Researcher: The target is a Primase C-terminal 2 domain-containing protein from unclassified Bacteroidota.

Target sequence: MKTGAPKKTPGQLPADWREAVLELYHQGGSDKEVKALILIWMGRFSNDLWDRWLKEEEDFSETIKRGRILSEAWWELKGRSNLNNKEFNATLWYMNMKNRFGWADSQKIDHTSGGEKINIKLVRG

Starting minibinder sequence: DDDIVEELLEDLRRFPDPEWARRQIRELRFLLRAAEQSPNMSPREKRRLKRLLRRLIQILKDFIAEQEAREAEEDDDQ

Predicted structure:
Amino acid sequence: MKTGAPKKTPGQLPADWREAVLELYHQGGSDKEVKALILIWMGRFSNDLWDRWLKEEEDFSETIKRGRILSEAWWELKGRSNLNNKEFNATLWYMNMKNRFGWADSQKIDHTSGGEKINIKLVRG
Amino acid sequence: DDDIVEELLEDLRRFPDPEWARRQIRELRFLLRAAEQSPNMSPREKRRLKRLLRRLIQILKDFIAEQEAREAEEDDDQ
């Protein structure tokens, strides 16, 4: 029995895909912007394929994980850079961090106790 | 998809930063050019994506214009 179309892999992306993807993240971008870029490159791209690549394609997964860290760092730095700005709304900034990065509920923010035994983990619920 | 539009509107409300918005316009214009040049997208998918990207760009442009008008209004009080 013959199989259908070959599996799509990150090897089908342009040679410079890592640089382009990381650039989007480095400017505060999200997975959604990266998915749009991959869709543009491949013509078809699904959330199922995204999830499969994250699970099965080490180079892709590592690149996305690094990108997410860069994006989170960008947004965190933006908040810190604005602490002395009277127009900066730290509550709105924190809500943005929760929505983009899944930062912990309000109880985790209130439960700092020195840090060495408590690994503050960003969790929903 | 309209989820992306709603997310942008929320980001702008939560973090009203014109410099970030200008940066996003630059990235969206890059994506728009890439979509236009893509040999792999069907014409229908290409039109749908380009429409979305242009809509996002317009939202950002409107936001920047509103912020600049607000700043000009505040400076006139001096």

Modeller: Every structure and outcome here is a computed prediction, not a laboratory measurement.

Researcher: Does R14F/L49G in the binder weaken or strengthen binding to the target?

Modeller: It weakens predicted binding. Helix 1 trades a positive charge for an aromatic ring, while helix 3 trades leucine for glycine, which may loosen that helix. Neither design has a reliable placement on the target, so contacts cannot explain the loss. The starting design remains the parent.

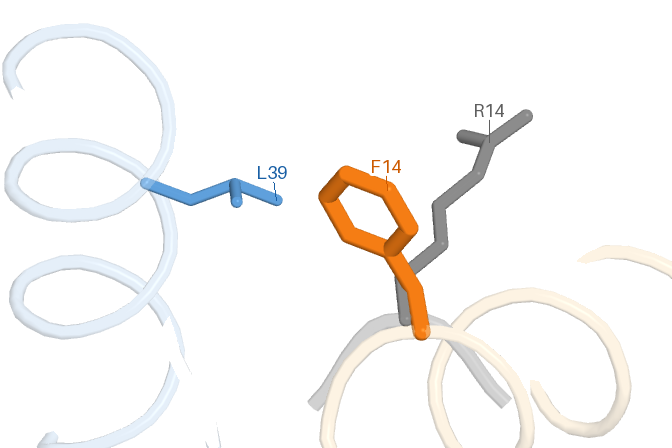
R14F near target L39, with the old binder laid onto the new pose, the old side chain gray, the new one orange and target residues blue. In every panel, a dashed line is a polar contact in that particular model; some don't hold up in repeat predictions, and the text doesn't count them.

Researcher: What is the net effect of giving the parent D11E/R14N?

Modeller: A net loss in predicted binding. In helix 1, one acidic side chain lengthens and an arginine becomes a shorter, neutral amide. The binding mode is still unresolved, leaving the cause unclear.

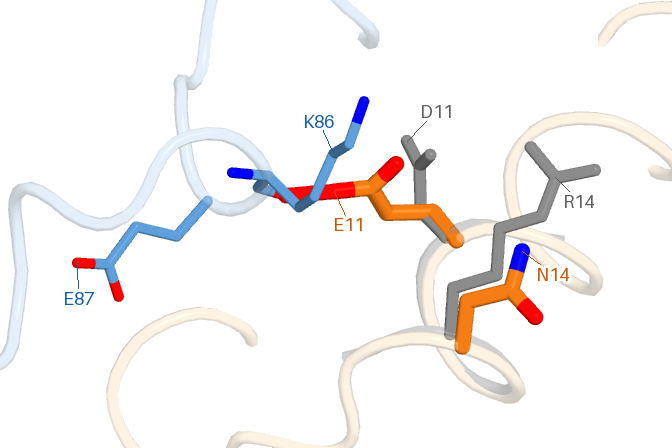
D11E/R14N near target K86 and E87, with the old binder laid onto the new pose.

Researcher: Will R14E/E27K let the binder engage the target more strongly?

Modeller: No, it is expected to bind about as strongly. These opposite charge reversals in helices 1 and 2 preserve the overall charge. No dependable interface emerges, and the parent stays.

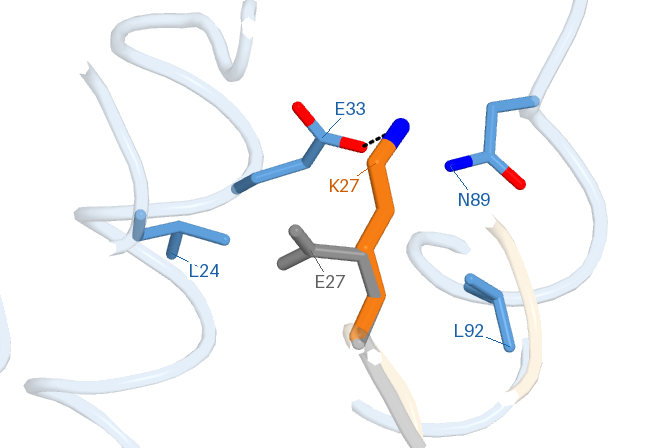
E27K near target L24, E33, N89 and L92, with the old binder laid onto the new pose.

Researcher: Is R26S/A35M worth synthesizing if my goal is tighter binding?

Modeller: No, it is predicted to bind worse. Helix 2 loses a long, charged side chain and gains a flexible, hydrophobic one, without settling into a clear position on the target.

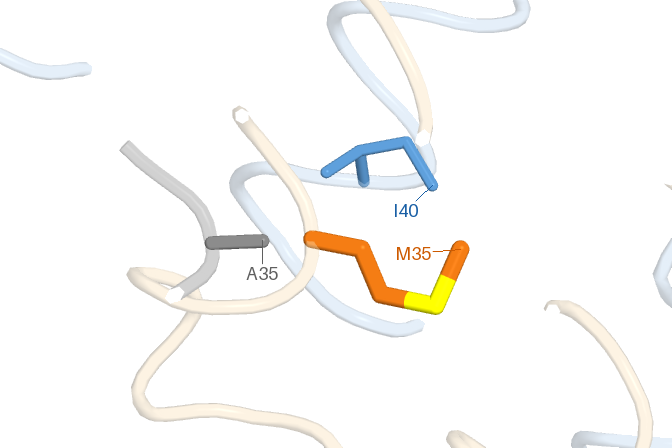
A35M near target I40.

Researcher: Does E7Y/D11Y weaken or strengthen binding?

Modeller: It weakens modelled binding. Two acids on helix 1 become tyrosines, but the added aromatic surface is not enough to define an interface on this parent.

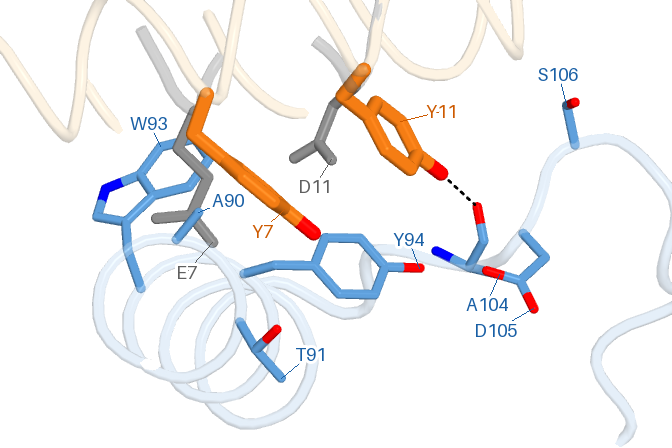
E7Y/D11Y near target A90, T91, W93 and Y94, with the old binder laid onto the new pose.

Researcher: What is the net effect of E7D/L31F/A35M?

Modeller: A computed loss in binding. The candidate shortens an acid in helix 1 and adds hydrophobic bulk to helix 2. Its placement is too uncertain to suggest which mutation hurts.

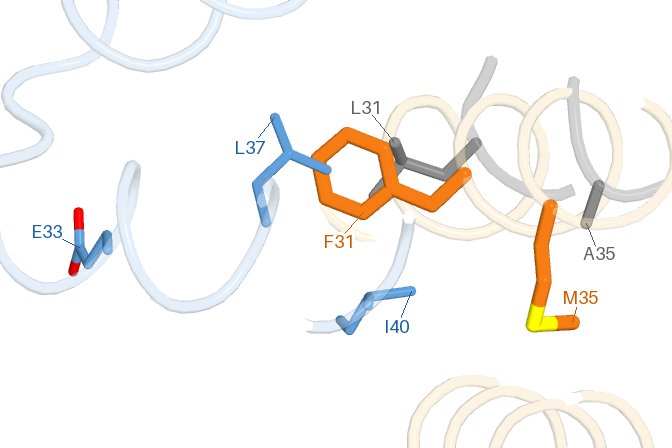
L31F/A35M near target E33, L37 and I40.

Researcher: Will E7Q/M41I make the binder engage more strongly?

Modeller: No, less strongly, according to the prediction. Helix 1 loses a negative charge and a loop methionine becomes a branched isoleucine. There are no trustworthy contacts to interpret.

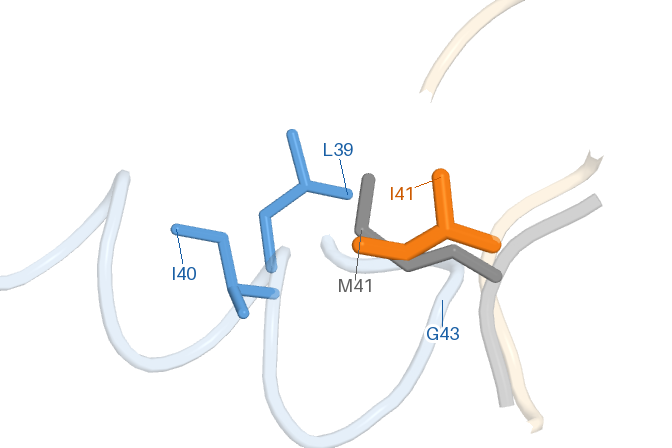
M41I near target L39, I40 and G43.

Researcher: Is D17V/S38E worth making for tighter binding?

Modeller: No, it is expected to bind worse. One loop loses an acid and another gains one, with the docking still unresolved. The parent is still the starting design.

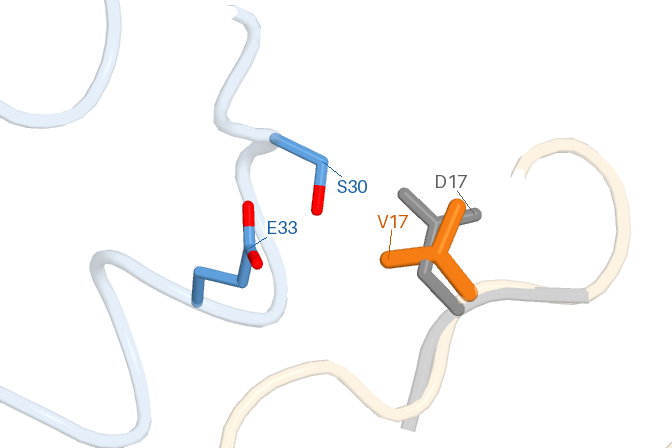
D17V near target S30 and E33, with the old binder laid onto the new pose.

Researcher: Does R23S/F30I/L31M weaken or strengthen binding?

Modeller: It greatly strengthens predicted binding, and this candidate becomes the parent. Previously unplaced, helix 2 now has a defined seat. Binder S23 rests against target Q27 and hydrogen-bonds to its backbone. Binder I30 nestles against target E23, L24 and L37, while binder M31 meets target E33, A36 and I40.

Smaller side chains at 23 and 30 may let the helix approach, with flexible methionine adapting to the partly hydrophobic surface. The mutations arrive together, so none gets individual credit.

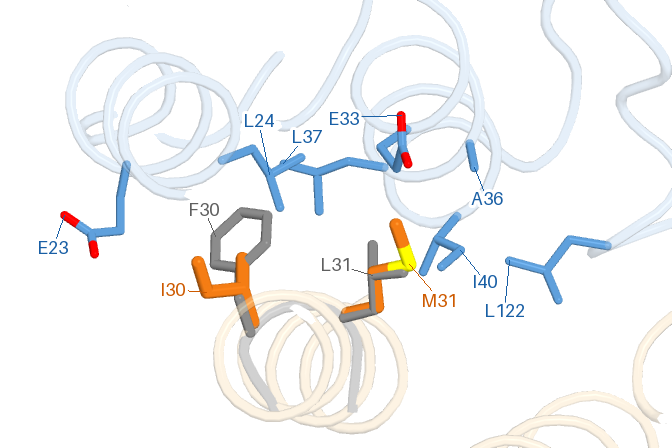
F30I/L31M near target E23, L24, E33, A36, L37 and I40, with the old binder laid onto the new pose.

Researcher: What is the net effect of adding E19Q/S38M to this parent?

Modeller: A large loss in predicted binding. In the parent, E19 on helix 2 forms a salt bridge with target K78, and loop residue S38 hydrogen-bonds to the backbone of target I40 and W41 while touching W41. The candidate no longer docks reliably. Glutamine lacks the charge and methionine lacks the small hydroxyl, so either change could be responsible.

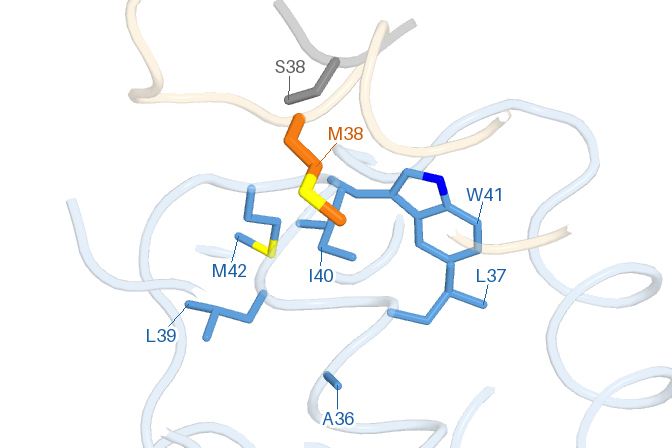
S38M near target I40, W41 and M42, with the variant laid onto the parent's pose.

Researcher: Will R14Y/A34M let the binder engage more strongly?

Modeller: No, it is predicted to engage far less strongly. The parent's R14, on helix 1, lies against target L92, and its A34, on helix 2, sits against target I40 and W41. The mutations leave no dependable binding mode. Methionine may be too large for the space alanine occupies, though tyrosine could also contribute.

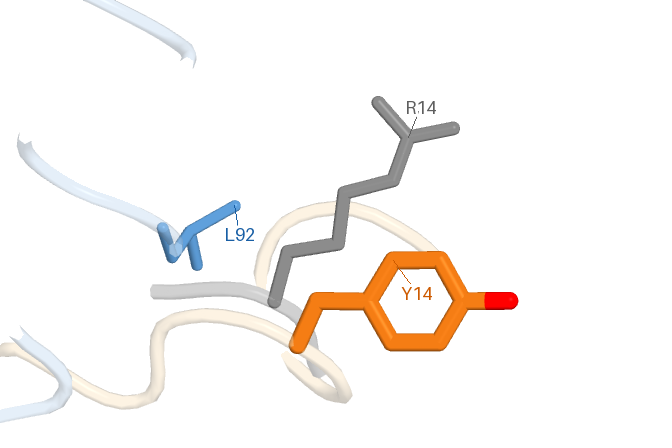
R14Y near target L92, with the variant laid onto the parent's pose.

Researcher: Is D11Y/M41L worth synthesizing for tighter binding?

Modeller: Yes, likely so: predicted binding improves, and it becomes the parent. On helix 1, D11 has no consistent partner, whereas Y11 lies against target N84, N85 and F88, hydrogen-bonding to both asparagine backbones and the N85 side chain. A ring with a hydroxyl seems suited to this mixed aromatic and polar patch. In the binder's loop, M41 only grazes target I40, while L41 contacts target F101.

The binder also shifts. Its L8 gains target F88, its W20 exchanges target W74 for N85 and F88, and its S23 loses the hydrogen bond to target Q27. D11Y also appears in the unfavorable E7Y/D11Y, so any benefit may depend on the accompanying mutation or on helix 2 already being seated.

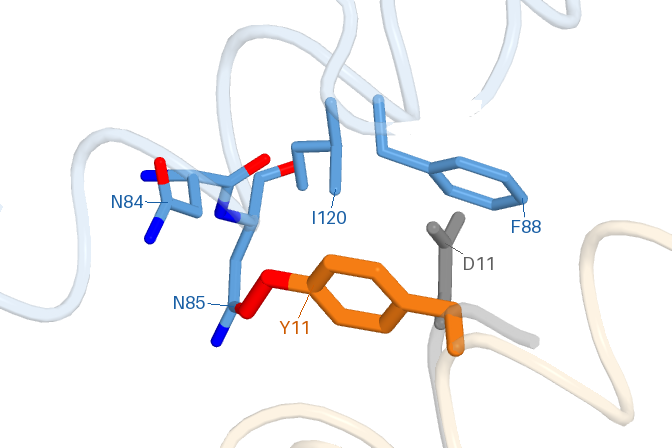
D11Y near target N84, N85 and F88, with the old binder laid onto the new pose.

Researcher: Does P18L/E27I weaken or strengthen binding?

Modeller: It strengthens modelled binding, and both helix 2 mutations carry forward. Binder E27 touches target L24 and Q27 and hydrogen-bonds to the backbone of target G29, but sits near the negative charge of target E33. Isoleucine keeps the L24 and Q27 contacts and sheds both the hydrogen bond and the charge. Relief of repulsion may outweigh that lost bond, along with the lost contacts of binder M31 with target L24 and binder L41 with target F101.

Position 18 has no lasting target contact before or after, though replacing proline could affect the start of the helix.

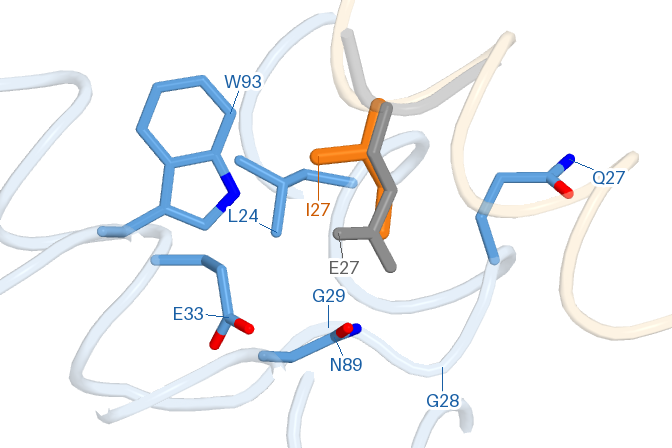
E27I near target L24, Q27, G29 and E33.

Researcher: What is the net effect of R14Y/E45W?

Modeller: A net loss in predicted binding, so the parent stays. Its R14 now has no steady partner, and Y14 merely brushes target L92. On helix 3, E45 leans on target F101, whereas W45 only skims target L39 and G43.

The binder moves, bringing its W20 onto target W75 and its L41 onto target I40. However, its D1 loses the contact and salt bridge with target R100, and its I4 leaves target L92. The new rings appear to offer too little in return.

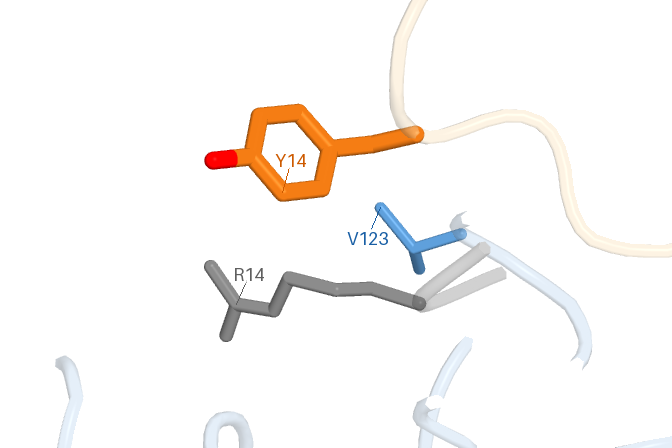
R14Y near target V123, with the old binder laid onto the new pose.

Researcher: Will Q24L/L41W let the binder engage more strongly?

Modeller: No, it is expected to engage less strongly, and is not kept. On helix 2, Q24 hydrogen-bonds to target N89, while L24 only grazes target N89 and L92. In the loop, L41 lightly touches target I40 and G43, while W41 settles against target L39, I40, G43 and F101 and hydrogen-bonds to the I40 backbone. Losing the glutamine's bond may outweigh those gains, or tryptophan may carry a cost the contacts do not reveal.

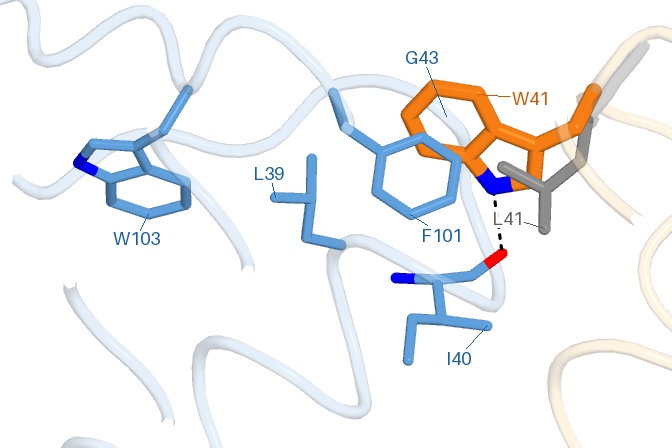
L41W near target L39, I40, G43 and F101.

Researcher: Is I4F/E7D worth making if I want tighter binding?

Modeller: Probably not; predicted binding looks unchanged, and the parent stays. On helix 1, F4 keeps isoleucine's contacts with target L92 and N96 and adds target W93. Binder D7 touches target F88 just as E7 does. Elsewhere, binder S23 loses its packing against target Q27, so small gains and losses may cancel.

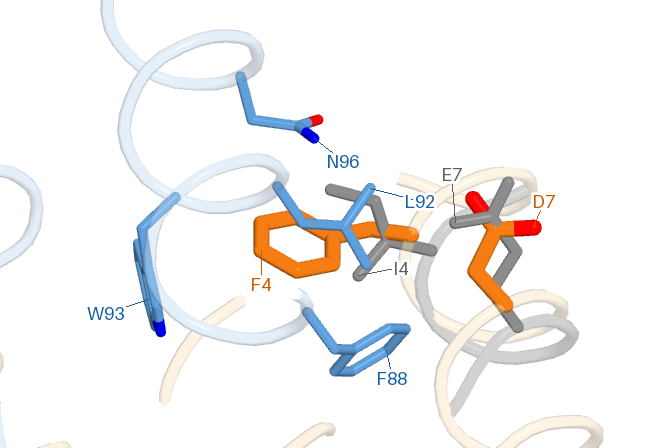
I4F/E7D near target F88, L92, W93 and N96.

Researcher: Does A34I/Q37V/L41F weaken or strengthen binding?

Modeller: It sharply weakens predicted binding. In the parent, A34 fits against target I40 and W41, Q37 has no regular partner, and loop residue L41 brushes target I40 and G43. The candidate has no reliable placement. As with A34M, crowding at position 34 is plausible, but neither mutation appears alone. Two beta-branched residues could also destabilize the end of helix 2.

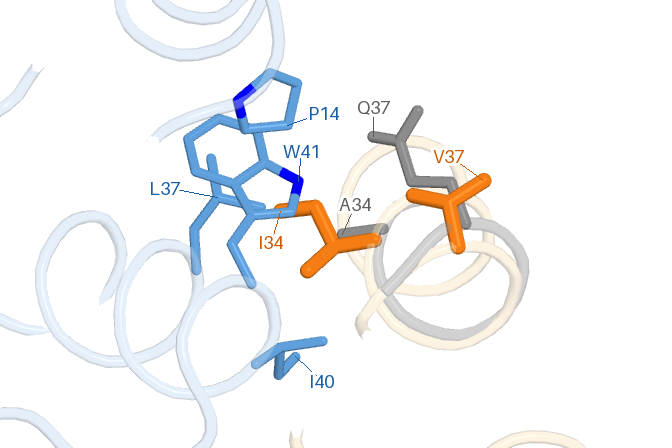
A34I/Q37V near target P14, L37, I40 and W41, with the variant laid onto the parent's pose.

Researcher: Which design is best overall?

Modeller: The parent carrying D11Y/P18L/R23S/E27I/F30I/L31M/M41L. It has a confidently modelled interface and is predicted to bind far better than the start.

Final sequence: DDDIVEELLEYLRRFPDLEWARSQIRILRIMLRAAEQSPNLSPREKRRLKRLLRRLIQILKDFIAEQEAREAEEDDDQ

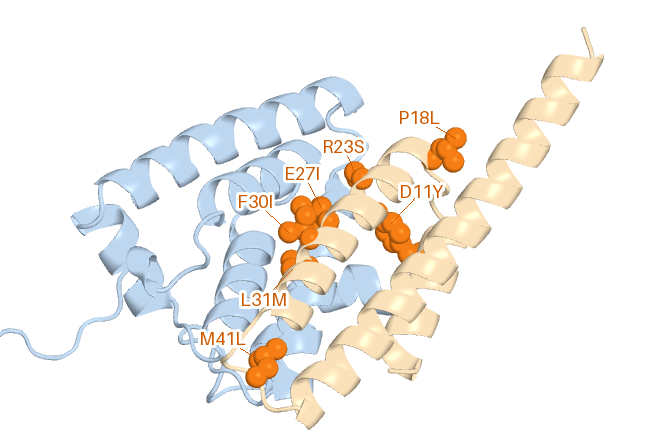
The final complex, with the target pale blue, the binder pale orange and side chains that differ from the start as orange spheres.

Researcher: What does this target want from a binder?

Modeller: The predictions favor a helix 2 that presents medium-sized hydrophobic side chains, I27, I30 and M31, to the target surface around L24, L37 and I40. An uncharged residue at binder position 27 appears to suit the nearby target E33. Around this core, they favor hydrogen-bonding side chains: binder S23 and R26 for target Q27, binder Q24 for target N89, and binder S38 for the backbone of target I40 and W41.

On helix 1, the favored design places Y11 against target N84, N85 and F88, with I4 on target L92 and N96. Binder L28, L49 and L53 add hydrophobic cover around target W93, M97 and F101, while binder D1 and D17 pair with target R100 and K78, respectively.

The predictions argue against enlarging binder A34, replacing Q24 or S38 with hydrophobic residues, or assuming that a larger aromatic residue helps because it touches more. These remain inferences, since every candidate changes several positions at once.